The binder covered a patch of a bacterial BrnT family toxin made up of an exposed strand edge, the neighbouring face of the sheet and the end of the C-terminal helix. An 86-residue minibinder, it laid its second helix across the sheet and paired its third strand with the edge.

Target sequence: MKLEWDAAKAALNLQKHGVAFEDATRVFLDGGRIESYDGREAYGEDRWATIGQVYTAVLYVVYTVRHEDTIRIISARRALSHEQKQYREANA

Starting design: SEEAIREFARAVKEGDRRAILRLLYEAKSVKEFEEILEILESFGYKIRMDGDSLLIKKGSNKLLFEFVGEEGKELKRSAKEYLRRR

All structures and effects described here were computed rather than measured, with each outcome resting on how a predicted interface was rated.

## Mutant 1: L21K and R22N

On the binder's second helix, Leu21 rested against the target's Glu35, Ser36 and Trp48, while Arg22 touched Trp48 and formed a salt bridge with Asp46. The modelled interface deteriorated sharply when both were replaced. No reliable binding arrangement emerged, so the loss could not be traced to either edit.

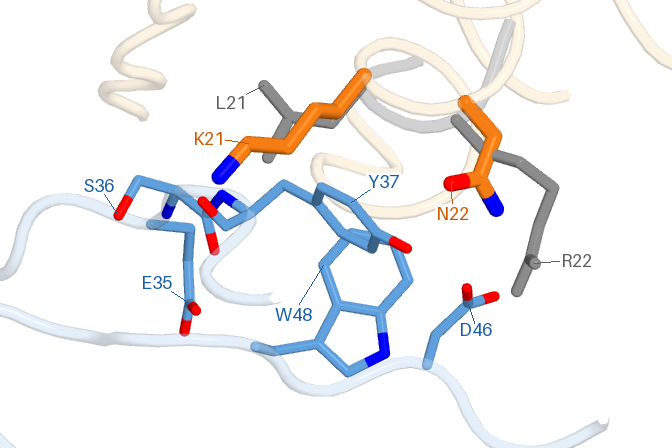
L21K and R22N laid onto the earlier pose near target Glu35, Asp46 and Trp48, with old side chains gray, new ones orange and target residues blue. These views use one predicted model apiece and draw its polar contacts as dashes; the text follows the consensus of the predictions, so the two can differ.

## Mutant 2: D50A

Asp50, on the binder's first strand, sat near the target's similarly negative Glu89. Alanine was predicted to be tolerated, without a gain, and was not kept. It only grazed target Gln86 and Glu89, and removing the repulsion apparently was not enough.

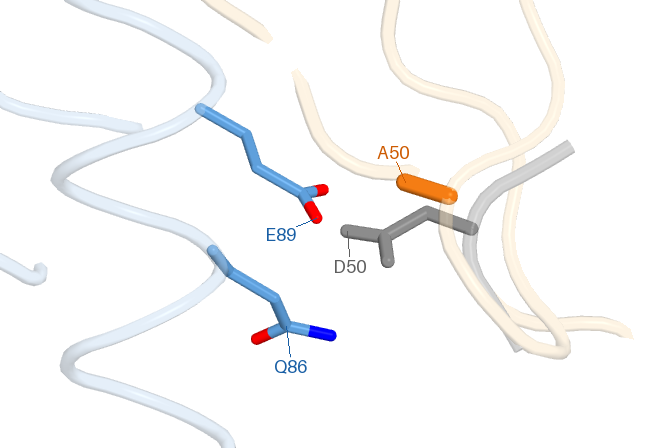
D50A beside target Gln86 and Glu89.

## Mutant 3: K62F

The binder's third-strand Lys62 paired its backbone with target Glu35, lay against Ile34, Ala90 and Asn91, and hydrogen-bonded to Asn91. The phenylalanine mutant was predicted to bind more weakly. It kept the backbone pairing and touched target Gly32, Arg33 and Ile34, but lost hold of the terminal helix, which probably explains the setback.

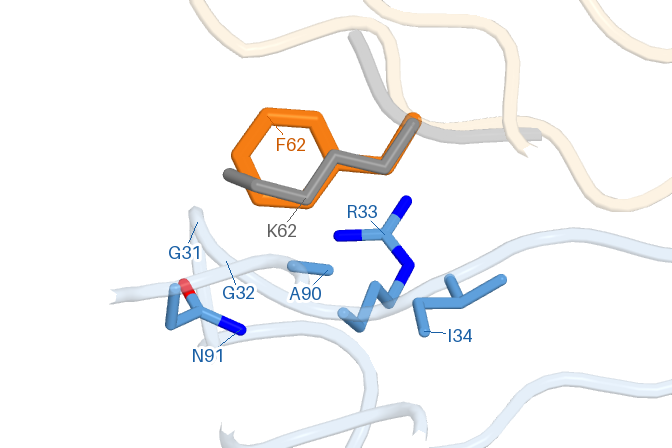
K62F among target Gly32, Arg33, Ile34, Ala90 and Asn91.

## Mutant 4: D50S

Serine next replaced the binder's Asp50, opposite target Glu89. The modelled interface improved, making this the best design so far. Ser50 hydrogen-bonded to Glu89, and binder Leu55 also came into contact with that glutamate. Since alanine had removed the charge without benefit, the new bond is the likely advantage.

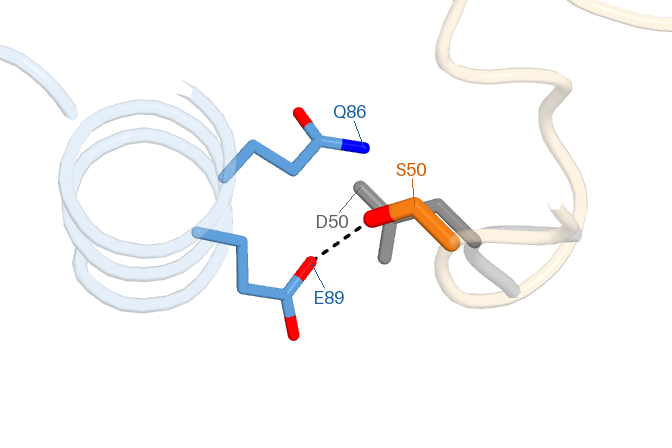
D50S beside target Gln86 and Glu89.

## Mutant 5: L21M

The binder's Leu21, in contact with target Glu35, Ser36 and Trp48, became methionine. This mutant came out behind in the prediction. Met21 retained Ser36 and Trp48 but lost Glu35, suggesting that a longer, more flexible chain fitted less well.

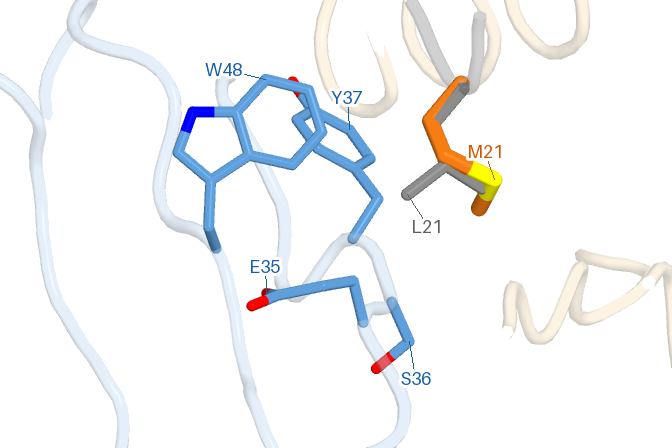
L21M near target Glu35, Ser36 and Trp48.

## Mutant 6: R18S

From the binder's second helix, Arg18 lay across target Trp48, Tyr63 and Val65 and hydrogen-bonded to Tyr63. Shortening it to serine was predicted to be very damaging. Only the Trp48 contact survived, presumably because serine could not reach across the patch.

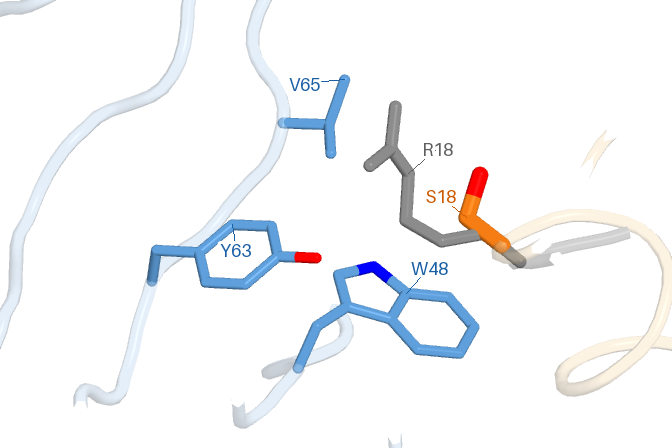
R18S facing target Trp48, Tyr63 and Val65.

## Mutant 7: R18E

Glutamate reversed the charge of binder Arg18 over the same aromatic patch. Predicted binding was much weaker. Glu18 touched target Trp48 and hydrogen-bonded to Tyr63, but it no longer covered Tyr63 or Val65 and brought a negative charge near Glu35. Both replacements point to arginine's broad packing as something a hydrogen bond alone could not replace.

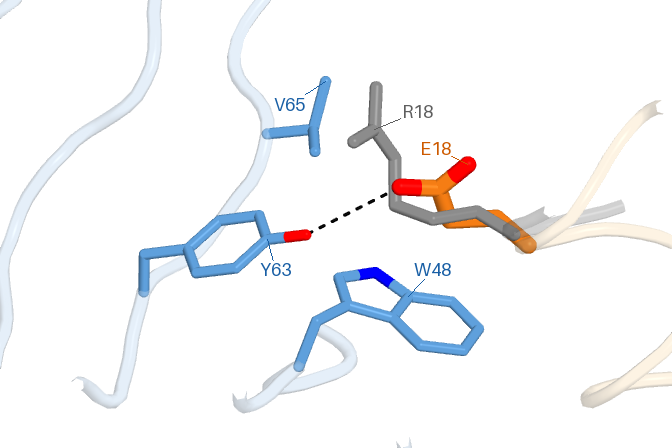
R18E facing target Trp48, Tyr63 and Val65.

## Mutant 8: K62H

Histidine replaced binder Lys62, which now touched target Gly32, Ile34 and Ala90 and bonded to Asn91. The prediction was essentially unchanged, so lysine stayed. His62 contacted all four, kept the strand pairing and hydrogen-bonded to the Gly32 and Ala90 backbones. Unlike phenylalanine, this polar ring still engaged the terminal helix, perhaps explaining the tolerance.

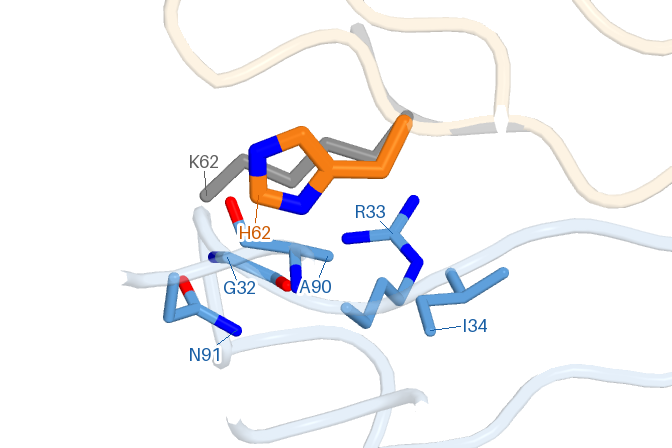
K62H among target Gly32, Ile34, Ala90 and Asn91.

## Mutant 9: L21T

Binder Leu21, still against target Glu35, Ser36 and Trp48, was exchanged for the smaller threonine. The edit was predicted to be advantageous and joined D50S in the best design so far. Thr21 nestled against target Ser36 and Tyr37 and hydrogen-bonded to Trp48. Binder Arg18 gained a backbone hydrogen bond to Trp48, and Arg22 reached target Tyr37. A compact polar residue may have let the helix seat better.

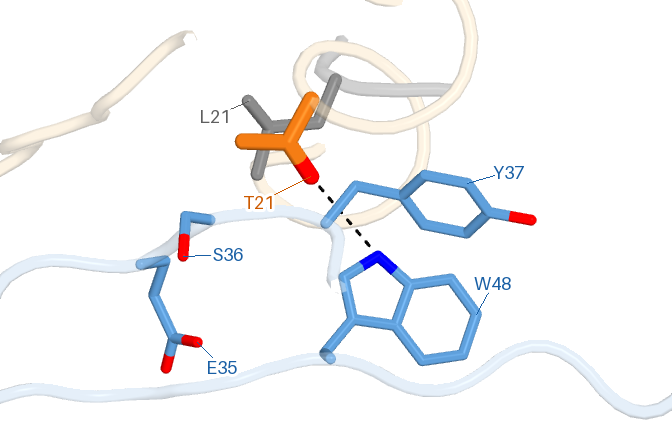
L21T near target Ser36, Tyr37 and Trp48.

## Mutant 10: L63I

Leu63, on the binder's third strand, only brushed target Ile34 and Glu35. With isoleucine there, the modelled interface deteriorated. Local contacts stayed faint, but binder Thr21 lost its hydrogen bond to target Trp48, and Arg18 its packing against target Tyr63. Branching closer to the backbone may have shifted the binder's helix indirectly.

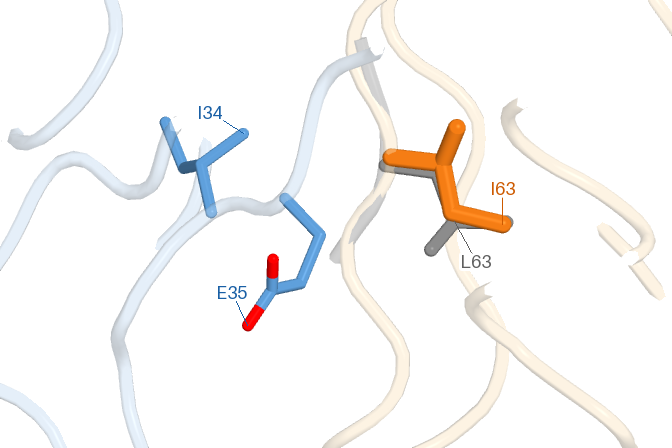
L63I beside target Ile34 and Glu35.

## Mutant 11: E66P

Further along that strand, binder Glu66 had no lasting contact with the target. Proline came out level in the prediction and was not adopted. It also stayed clear of the target. Elsewhere, binder Tyr25 met target Gly39, and a salt bridge from binder Glu26 to target Arg40 replaced that from Arg22 to Asp46, possibly an even trade.

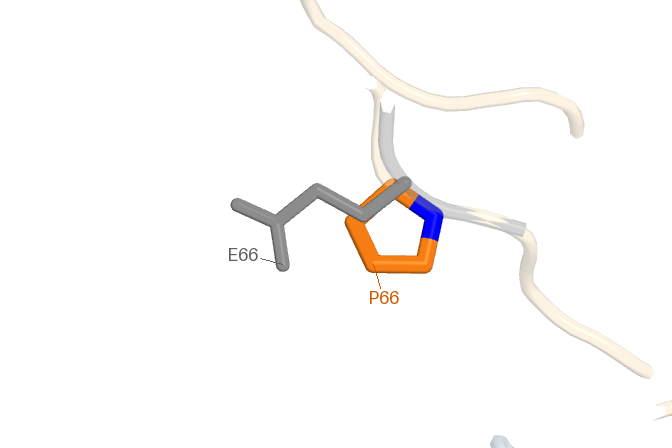
E66P, with no target residue close enough to draw.

## Mutant 12: L63I and E66P

This mutant combined the edits at binder Leu63, on the fringe of target Ile34 and Glu35, and Glu66, away from the interface. It fell far behind the best design so far in the prediction. Ile63 skimmed only Glu35, and Pro66 made no steady contact. The Glu26 salt bridge reappeared, but binder Arg18 and Thr21 both lost their hydrogen bonds to target Trp48, and Arg18 slipped off Tyr63, which probably outweighed it.

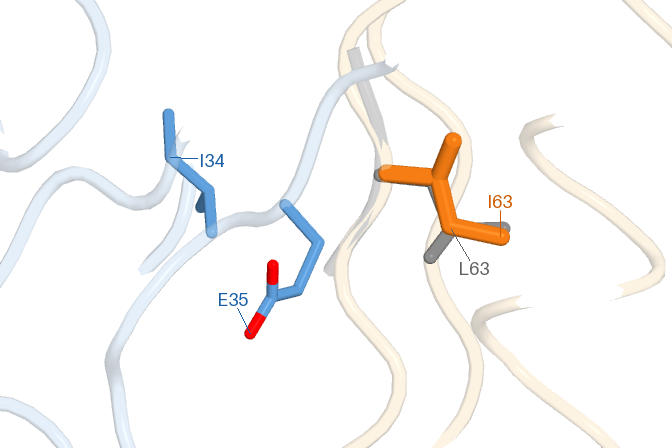
L63I in the double mutant, beside target Ile34 and Glu35.

## Mutant 13: R17K and L64F

Binder Arg17 touched target Glu35 near the positive Arg33, while binder Leu64 paired its backbone with Glu35 and leaned on Gln86. Together the edits were expected to hurt badly. Lys17 kept arginine's contacts. Phe64 left Gln86 for target Ile34, Glu35, Ser36 and Ile51, and binder Lys62 lost its packing on Ala90. The ring may have pushed the terminal helix away, although neither edit was tested alone.

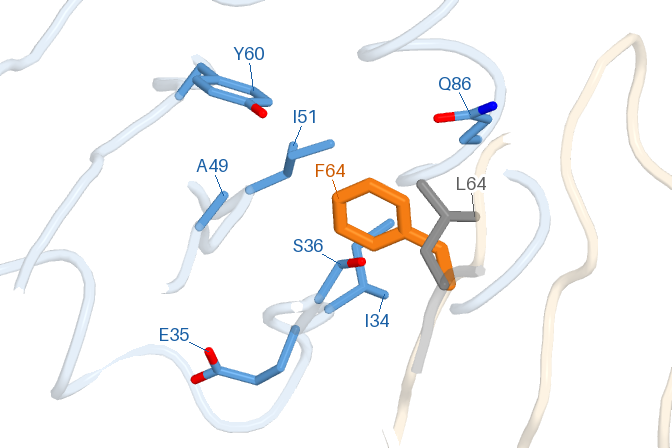
L64F among target Ile34, Glu35, Ser36, Ile51 and Gln86.

## Mutant 14: R48K and K57V

By now the binder's first-strand Arg48 had no stable target contact, while its second-strand Lys57 hydrogen-bonded to the backbone of target Ala90. The double mutant was predicted to bind more tightly, and both edits were carried forward. Lys48 just reached target Glu89, Val57 sat against Ala90, and binder Lys62 regained packing on Asn91. Valine plausibly suited alanine's nonpolar side chain, but the credit belongs to the pair.

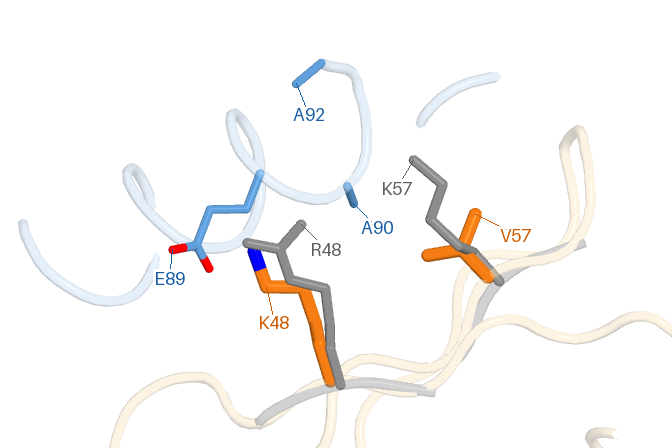
K57V and R48K near target Glu89, Ala90 and Ala92.

## Mutant 15: S60D and L63V

Ser60, in a binder loop, lightly touched target Gly31, as binder Leu63 did Ile34 and Glu35. Changing both was predicted to be damaging. The new residues remained peripheral, with Asp60 also grazing target Arg33. Binder Thr21 gained contact with Glu35 and Lys62 lost packing on Asn91, but these shifts offer no clear explanation.

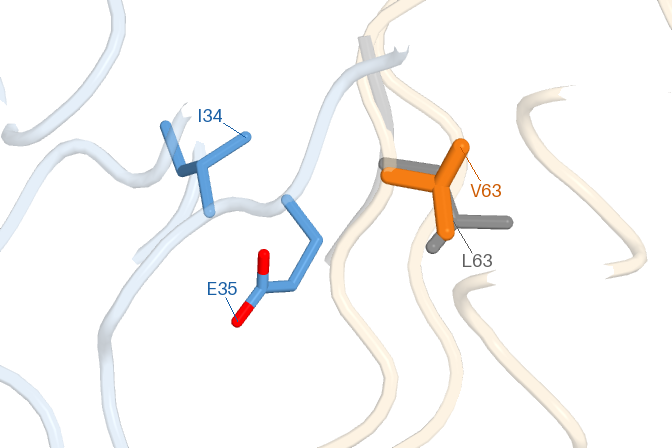
L63V beside target Ile34 and Glu35.

## Mutant 16: R22M and S60T

Binder Arg22 lay on target Tyr37 near the positive Arg40, and binder Ser60 hovered by Gly31. The modelled interface deteriorated with this pair of edits. Met22 contacted target Tyr37 and Trp48, and Thr60 settled on Gly31. However, binder Arg18 and Thr21 lost their hydrogen bonds to Trp48, and Thr21 left Ser36, which may have cost more than the new packing supplied.

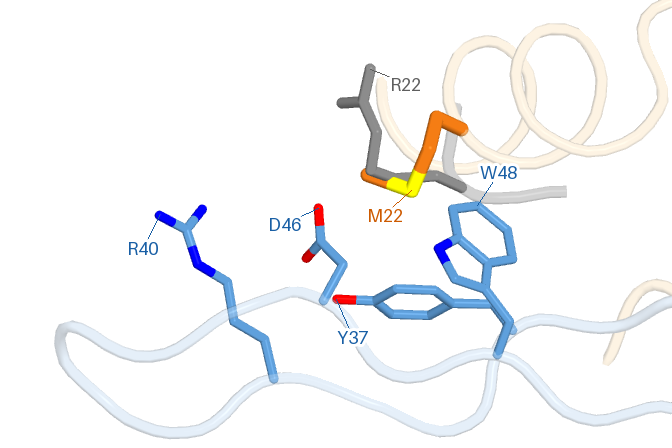
R22M near target Tyr37, Arg40, Asp46 and Trp48.

## The final design and what the target wants

Mutant 14 was the best overall. Carrying L21T, R48K, D50S and K57V, it came out far ahead of the starting design, with a confidently predicted interface.

Final design: SEEAIREFARAVKEGDRRAITRLLYEAKSVKEFEEILEILESFGYKIKMSGDSLLIVKGSNKLLFEFVGEEGKELKRSAKEYLRRR

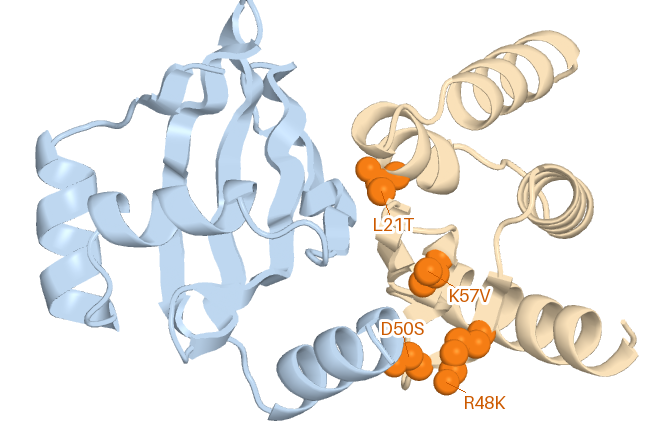
The final complex, with the target pale blue, the binder pale orange and side chains changed from the start as orange spheres.

Over the target's sheet, the predictions favor a long arginine at binder position 18 to cover Trp48, Tyr63 and Val65, and a small hydrogen-bonding threonine at 21. Binder Arg22 and Tyr25 accompanied these by covering target Tyr37. Along the strand edge, the favored designs paired the backbones of positions 62 and 64 with target Glu35, with lysine or histidine at 62 reaching the terminal helix. Facing that helix, the predictions favor serine at 50 to bond with target Glu89, and valine at 57 together with lysine at 48.

They disfavor serine or glutamate at binder position 18, methionine at 21, phenylalanine at 62 and isoleucine at 63. Phenylalanine at 64 and replacements for Arg22 are suspect too, though tested only alongside other edits. Added contacts tended not to pay in the predictions when they came at the expense of those with the target's Trp48 or its terminal helix.